The binder covers a mostly helical surface of a bacterial fasciclin, where small and nonpolar side chains lie among acidic ones, a lysine and short loops with accessible backbone. Every structure and binding effect described here is computed, and none has been measured.

The target sequence: MFNKTLVAATAVATMSAAAAFAENPMVGGAPMYADKNIVENAVNSADHETLVAAVKAAGLVDTLSSEGPFTVFAPTDAAFDKLPAETLEALMQPAYKDKLTEILTCHVVSADAMSTAIKGMVDDDGGMHIVPTVGGCELEARYQGDNIMLTDQRGQTINVTIADVDQSNGVIHVVDTVILPGEG

The starting design, a minibinder of 94 residues: LEEEIDELEEELEEKLEEFDGDPEELKEELMEEFEELLEELERRGVKKVRRIRIIRNVFFNNYPDSGNPEDFLEEMEEIIRILIRMMRKAVREN

In silico complex, binder last:
Amino acid sequence: MFNKTLVAATAVATMSAAAAFAENPMVGGAPMYADKNIVENAVNSADHETLVAAVKAAGLVDTLSSEGPFTVFAPTDAAFDKLPAETLEALMQPAYKDKLTEILTCHVVSADAMSTAIKGMVDDDGGMHIVPTVGGCELEARYQGDNIMLTDQRGQTINVTIADVDQSNGVIHVVDTVILPGEG
Amino acid sequence: LEEEIDELEEELEEKLEEFDGDPEELKEELMEEFEELLEELERRGVKKVRRIRIIRNVFFNNYPDSGNPEDFLEEMEEIIRILIRMMRKAVREN
């Protein structure tokens, strides 16, 4: 009796101790903290090194550190790996700063849009909601069960793989694909 | 390779602690030290060295120019930490 209770309490206490340092899910092998802003948290994610570099190259650190609120669809390093290496290298050059800024701001919504709010807007619109972004991109949002999916203006499907990562100035949704503006 | 990455990390942390000179000279020294290790990783067949080199260049060319030595050193420490993490990850994935 005591051994079974002790084992269960020990297992719960061990898991609780790990969770006591984060209200958010782990992202890139590190906790994100709700009392830190989007940039402060992103620099500690081992899955978002390319995004951090891109934000710095576009000159968006101060913007994304500001009061907000912001919703950021944060592509992982694996998402950036889907781009040709030459394309990524070019976008990081000063000559392409305006294009990089356009791409990155297509991942930013100037609102606090948790997954429940997004799903509600999808339901209200009959199964698809158009999400305007700071960069002028319009994203088609849909969901199936707990999974939110975006479609960009090039017809790419972008999956939210980790939702509702709370930030002091908004929310991060981790995505598996870089959102791209339309070609034209 | 991990031991060489550990040695570089320790060396660069010591350079930051002892730094009292020209920020641009420190930046150039750090970039050269990383390049030497990146070349070694490439010679040993570690993948994604090109991506790490791109990101290194972005980090060293886009830091706050506040003129505040404490902010400069904090940024350099952050850059070192991120690049070391990237190199360790690349070696482990190889």

Binder helix 3 lies across target Thr50, Ala53, Ala57 and Met92, while helix 4 runs past target Val43 to Glu49. Each mutant is built on, and compared with, the best design so far, called the template. Substitutions are always in the binder.

The first mutant has leucine in place of Phe59, which rests against target Val52, Ala53 and Lys56, and glutamine in place of Glu78, which touches target Val43 and forms a salt bridge with Lys56. It is a far better predicted binder and becomes the template. Leu59 keeps Ala53 and Lys56, while Gln78 stays against Val43 and now hydrogen bonds to Lys56. Binder Arg81 and Arg85 lose hydrogen bonds to target Asn44 and Ser45, respectively. Leucine may fit this shallow surface more easily than a rigid ring, but the contacts do not explain so large a gain, and neither substitution can be credited alone.

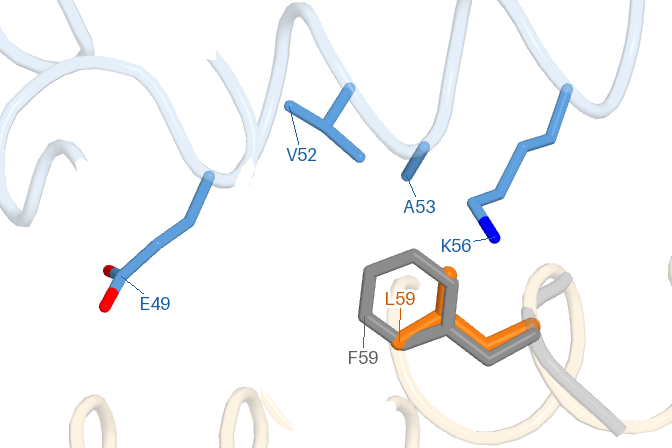
Leucine in place of Phe59 near target Val52, Ala53 and Lys56, with the old side chain gray, the new one orange and target residues blue. The close-ups each come from a single predicted structure, whose polar contacts are dashed; the text counts only contacts that most of the models share.

Next come tryptophan in place of Ile55, which contacts target Thr50 and Ala53, and phenylalanine in place of Leu59, beside Ala53 and Lys56. This mutant scores far below the template. The binder shifts: Trp55 reaches target Phe80, Leu91 and Leu100, Phe59 retains only Ala53, and binder Arg51 loses its salt bridge to target Asp81. The rings probably make room for themselves at the expense of the original fit.

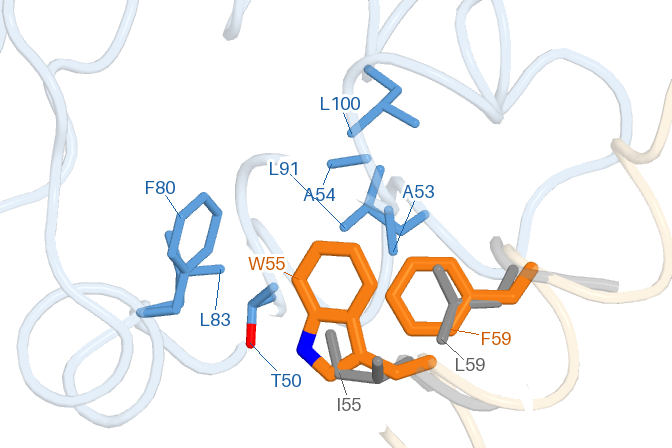
Tryptophan in place of Ile55 and phenylalanine in place of Leu59 near target Thr50, Ala53 and Phe80, with the old binder laid onto the new pose.

The third mutant carries lysine in place of Arg81, tyrosine in place of Arg85 and arginine in place of Lys89. Arg81 only grazes target Asn44. Arg85 hydrogen bonds to the target's Val43 backbone, lies against Ala46 and pairs with Glu49, while Lys89 bonds to the Ala46 backbone and pairs with Asp77. The combination is predicted to be very damaging. No reliable binding arrangement emerges, though the missing positive charge beside Glu49 is a plausible cause.

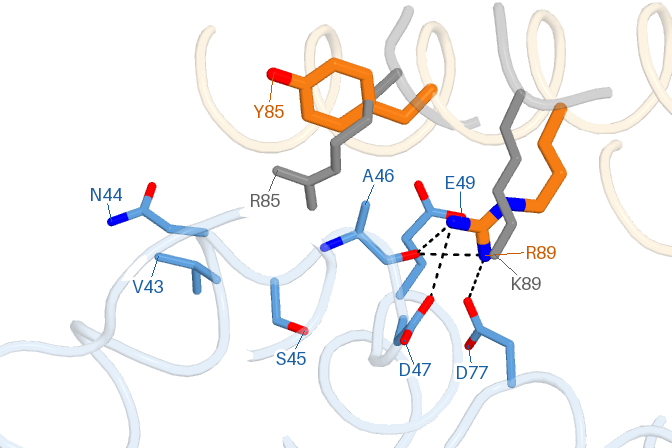
Tyrosine in place of Arg85 and arginine in place of Lys89 near target Val43, Ala46, Glu49 and Asp77.

Another mutant puts tyrosine in place of Ile54, which lies against target Glu89 and Met92, and lysine in place of Arg85, the partner of Glu49. The calculation strongly disfavors it. Tyr54 keeps both neighbors and adds a hydrogen bond to the Glu89 backbone, but Lys85 reaches only the target's Asn44 backbone. Binder Arg51 also loses its hold on target Ala85 and the backbone of Phe80 and Leu83. Charge alone seems insufficient at position 85, where arginine's broad guanidinium group can serve several partners at once.

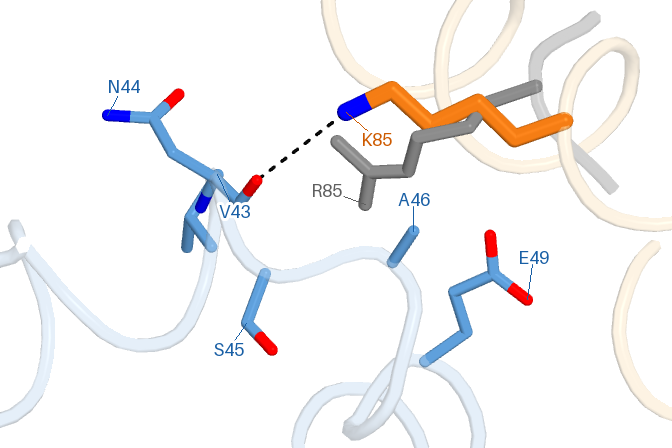
Lysine in place of Arg85 beside target Val43, Asn44, Ala46 and Glu49.

Leucine in place of Arg81, at the fringe of target Asn44, is then paired with arginine in place of Lys89, which bridges target Ala46 and Asp77. The result is a poorer predicted binder. Arg89 reproduces the lysine's contacts and Leu81 finds no stable partner, so the contacts offer little explanation. Removing a positive charge near an acidic surface may contribute.

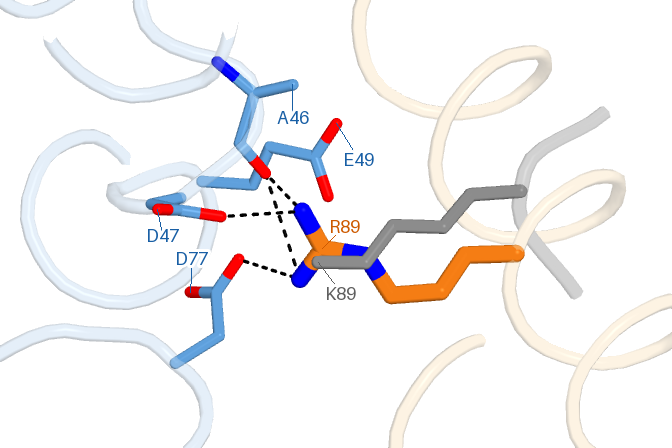
Arginine in place of Lys89 among target Ala46, Asp47, Glu49 and Asp77.

The sixth mutant has leucine in place of Lys48, a loop residue paired with target Asp81, and valine in place of Ile54, next to target Glu89 and Met92. It scores well below the template. Val54 keeps the same neighbors, but Leu48 cannot form the salt bridge, and binder Arg51 again loses target Phe80, Leu83 and Ala85. This end of the interface appears to loosen as a unit.

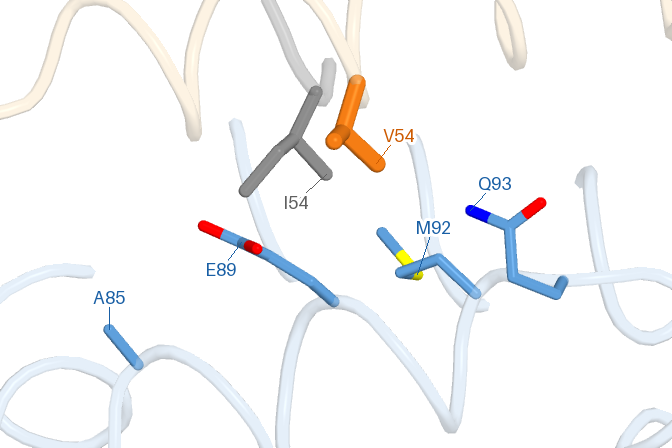
Valine in place of Ile54 near target Ala85, Glu89 and Met92.

Now aspartate goes in place of Arg51, asparagine in place of Val58 and arginine in place of Met86. Arg51 pairs with target Asp81 and bonds to the nearby backbone, Val58 touches target Ala53, Ala57 and Met92, and Met86 leans on target Glu49. Together these are predicted to be very harmful. The binder has no dependable placement. Aspartate would probably repel Asp81, and asparagine would bring a polar group into a nonpolar patch.

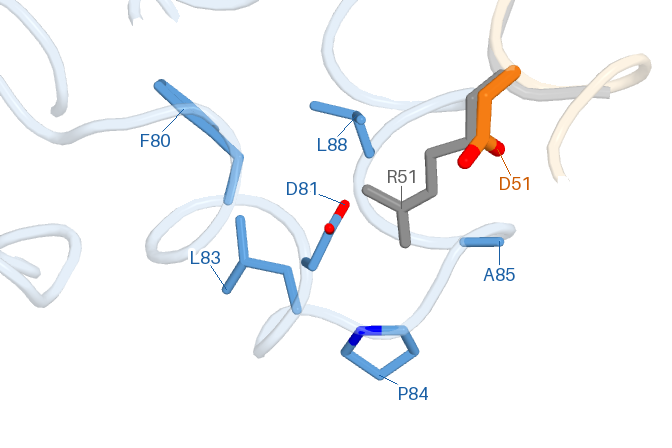
Aspartate in place of Arg51 near target Phe80, Asp81 and Leu83, with the mutant laid onto the template's pose.

The eighth mutant combines isoleucine in place of Val58, over target Ala53, Ala57 and Met92; aspartate in place of Glu75, which forms a salt bridge with target Lys56; and leucine in place of Met86, against target Glu49. It is a much poorer predicted binder. With no trustworthy complex to inspect, the cause is uncertain, but isoleucine may crowd the alanines and aspartate may fall short of Lys56. Chemically similar residues can still differ in fit.

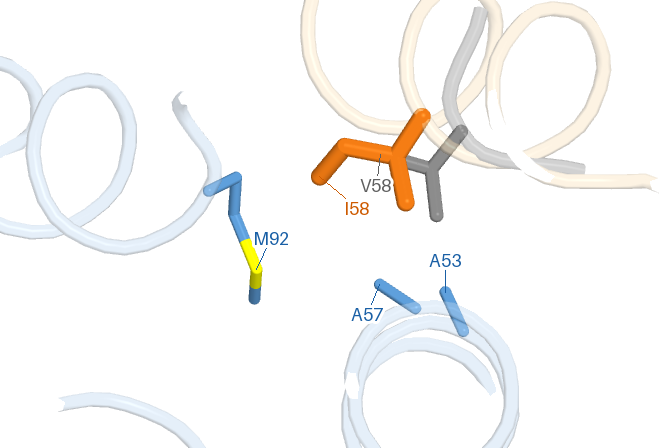
Isoleucine in place of Val58 near target Ala53, Ala57 and Met92.

Methionine in place of Lys48 and valine in place of Arg85 alter the residues that pair with target Asp81 and Glu49, respectively. This mutant is heavily disfavored by the calculation. Met48 merely brushes Asp81, and Val85 touches Glu49 with no salt bridge or backbone bond. Binder Arg51 also loses contacts. Nonpolar side chains seem to be poor replacements opposite these carboxylates.

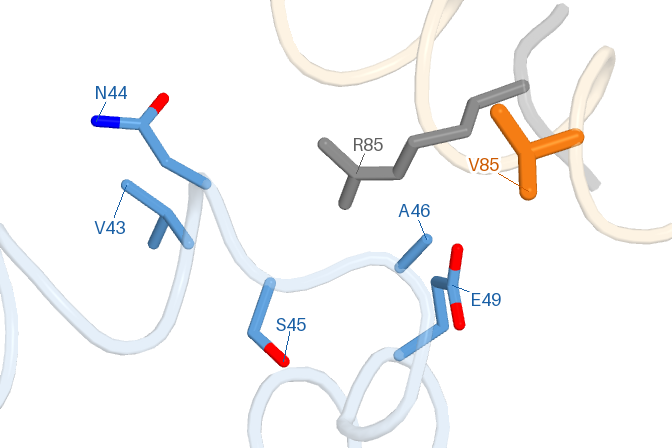
Valine in place of Arg85 beside target Val43, Ala46 and Glu49.

The tenth mutant has phenylalanine in place of Asn62, a loop residue against target Lys56 and Ala57, tyrosine in place of Arg81, near target Asn44, and methionine in place of Arg85, which spans target Val43 to Glu49. It falls far below the template in the calculation, and its position on the target is uncertain. Methionine has much of arginine's length but neither its charge nor its hydrogen bond donors, although the new rings could also be responsible.

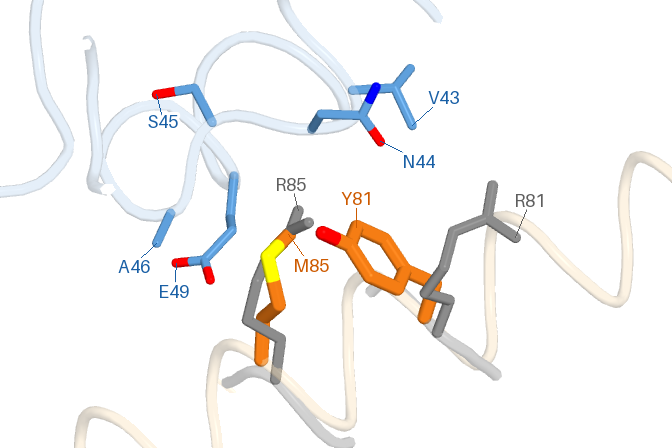
Methionine in place of Arg85 and tyrosine in place of Arg81 near target Val43, Asn44 and Glu49.

Glutamine in place of Met86, which touches target Glu49, is tried with arginine in place of Lys89, the partner of target Ala46 and Asp77. The pair is predicted to be highly damaging. Yet Gln86 gains a hydrogen bond to Glu49, and Arg89 adds a salt bridge to it while keeping the lysine's contacts. These contacts do not account for the loss. One possibility is that burying polar groups costs more than the new bonds return.

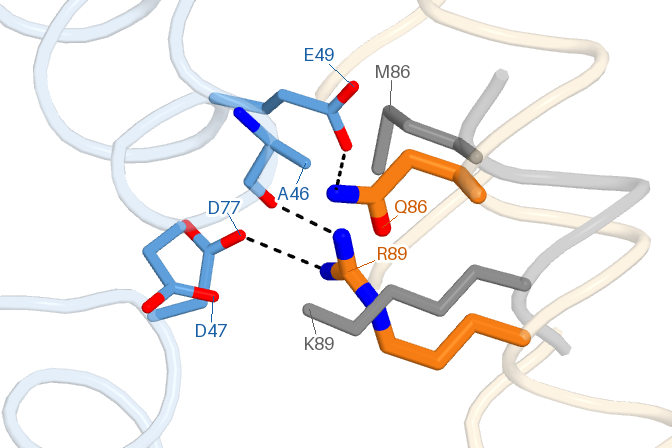
Glutamine in place of Met86 and arginine in place of Lys89 near target Ala46, Glu49 and Asp77.

The twelfth mutant brings histidine in place of Lys48, histidine in place of Arg50 and glycine in place of Lys89. The old residues form salt bridges with target Asp81, Glu89 and Asp77, in that order. Predicted binding is much poorer. His50 manages a hydrogen bond to Glu89, while His48 and Gly89 make no lasting contact. Histidine is short and mostly neutral, and glycine has no side chain, so lost charge pairing is the likely reason.

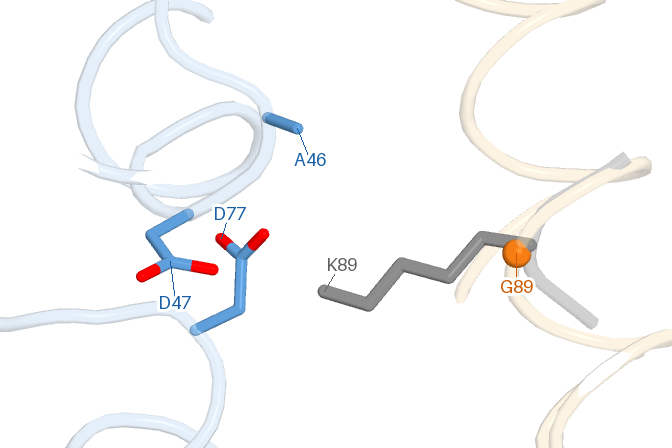
Glycine in place of Lys89 near target Ala46, Asp47 and Asp77.

Alanine in place of Val58, which meets target Ala53, Ala57 and Met92, comes with valine in place of Tyr63 and aspartate in place of Asn68, both loop residues without consistent target contact. This mutant scores above the template and replaces it. Ala58 touches only Met92, the loop positions remain unengaged, and binder Ile54 gains target Ala85 and Leu88. A smaller side chain may let helix 3 settle closer, though the loop substitutions could act indirectly.

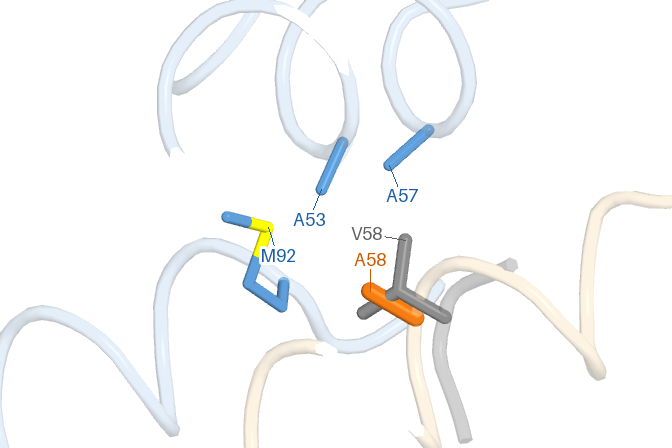
Alanine in place of Val58 near target Ala53, Ala57 and Met92.

On this template, leucine goes in place of Ile54, now against target Ala85, Leu88 and Glu89, with glycine in place of Glu75 and asparagine in place of Arg85, the partners of target Lys56 and Glu49. The set is predicted to be very harmful. Leu54 trades Ala85 for Met92, Gly75 loses Lys56, and Asn85 scarcely reaches Glu49. Binder Arg51 also loses its bond to the target's Leu83 backbone. The missing salt bridges probably matter, and glycine may weaken the helix.

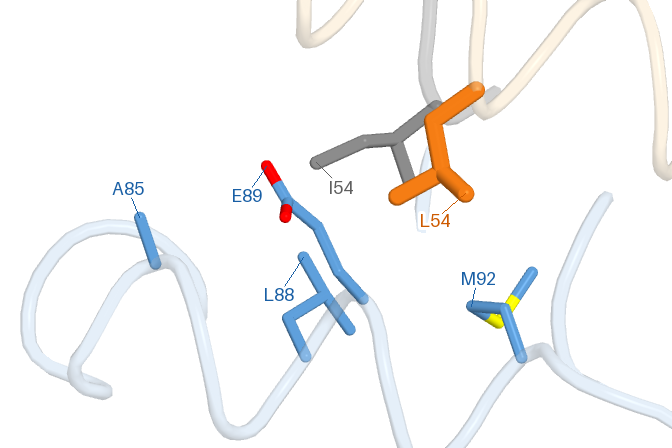
Leucine in place of Ile54 among target Ala85, Leu88, Glu89 and Met92.

The fifteenth mutant has glutamine in place of Glu75, paired with target Lys56, and proline in place of Arg81, at the edge of target Asn44. It scores far below the template. Neither new residue holds on to the target, and binder Asn62 loses target Ala57. Glutamine gives up the charge that attracts Lys56, while proline probably distorts helix 4, and the two effects cannot be separated.

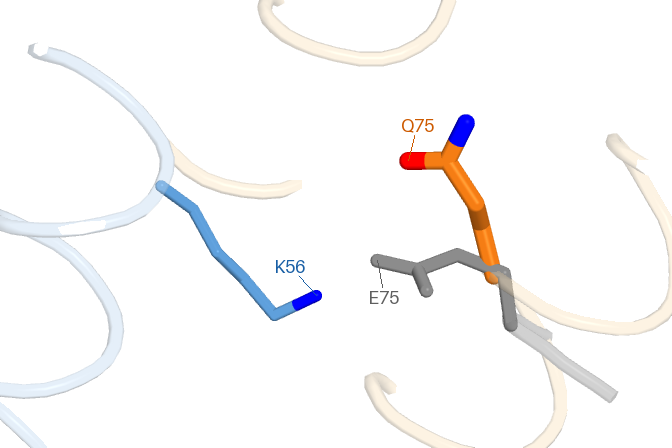
Glutamine in place of Glu75 near target Lys56.

The best design is the thirteenth mutant, a far better predicted binder than the starting design, with a confidently modelled interface. It carries Leu59 and Gln78 from the first mutant, along with Ala58, Val63 and Asp68.

Its sequence: LEEEIDELEEELEEKLEEFDGDPEELKEELMEEFEELLEELERRGVKKVRRIRIIRNALFNNVPDSGDPEDFLEEMEQIIRILIRMMRKAVREN

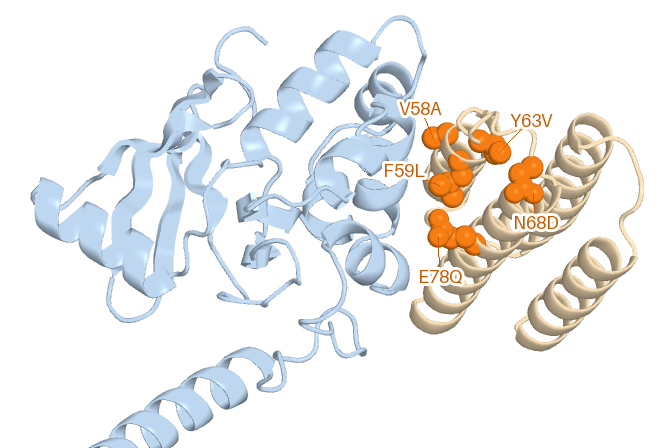
The final complex, with the target pale blue, the binder pale orange and the side chains that differ from the start as orange spheres.

Because the substitutions come in groups, the preference at any one position is an inference. The predictions favor a compact nonpolar face on helix 3: binder Ile54 against target Ala85 and Leu88, Ile55 over Thr50 and Ala53, a small Ala58 at Met92, and Leu59 beside Ala53 and Lys56.

Around that face they favor long, positive side chains. Binder Lys48 and Arg51 meet target Asp81, Arg50 meets Glu89, Arg85 meets Glu49, and Lys89 meets Asp47 and Asp77. Arg51, Arg85 and Lys89 also hydrogen bond to target backbone, and every mutant that replaces Arg85 scores far lower. Target Lys56 is best served by binder Glu75 with a neutral Gln78, and target Glu49 by nonpolar Met86 alongside the arginine.

The calculation disfavors designs with bulky rings on the central face, shortened or neutralized salt bridge partners, or glycine or proline in helix 4. Extra polar bonds alone do not make a better predicted binder.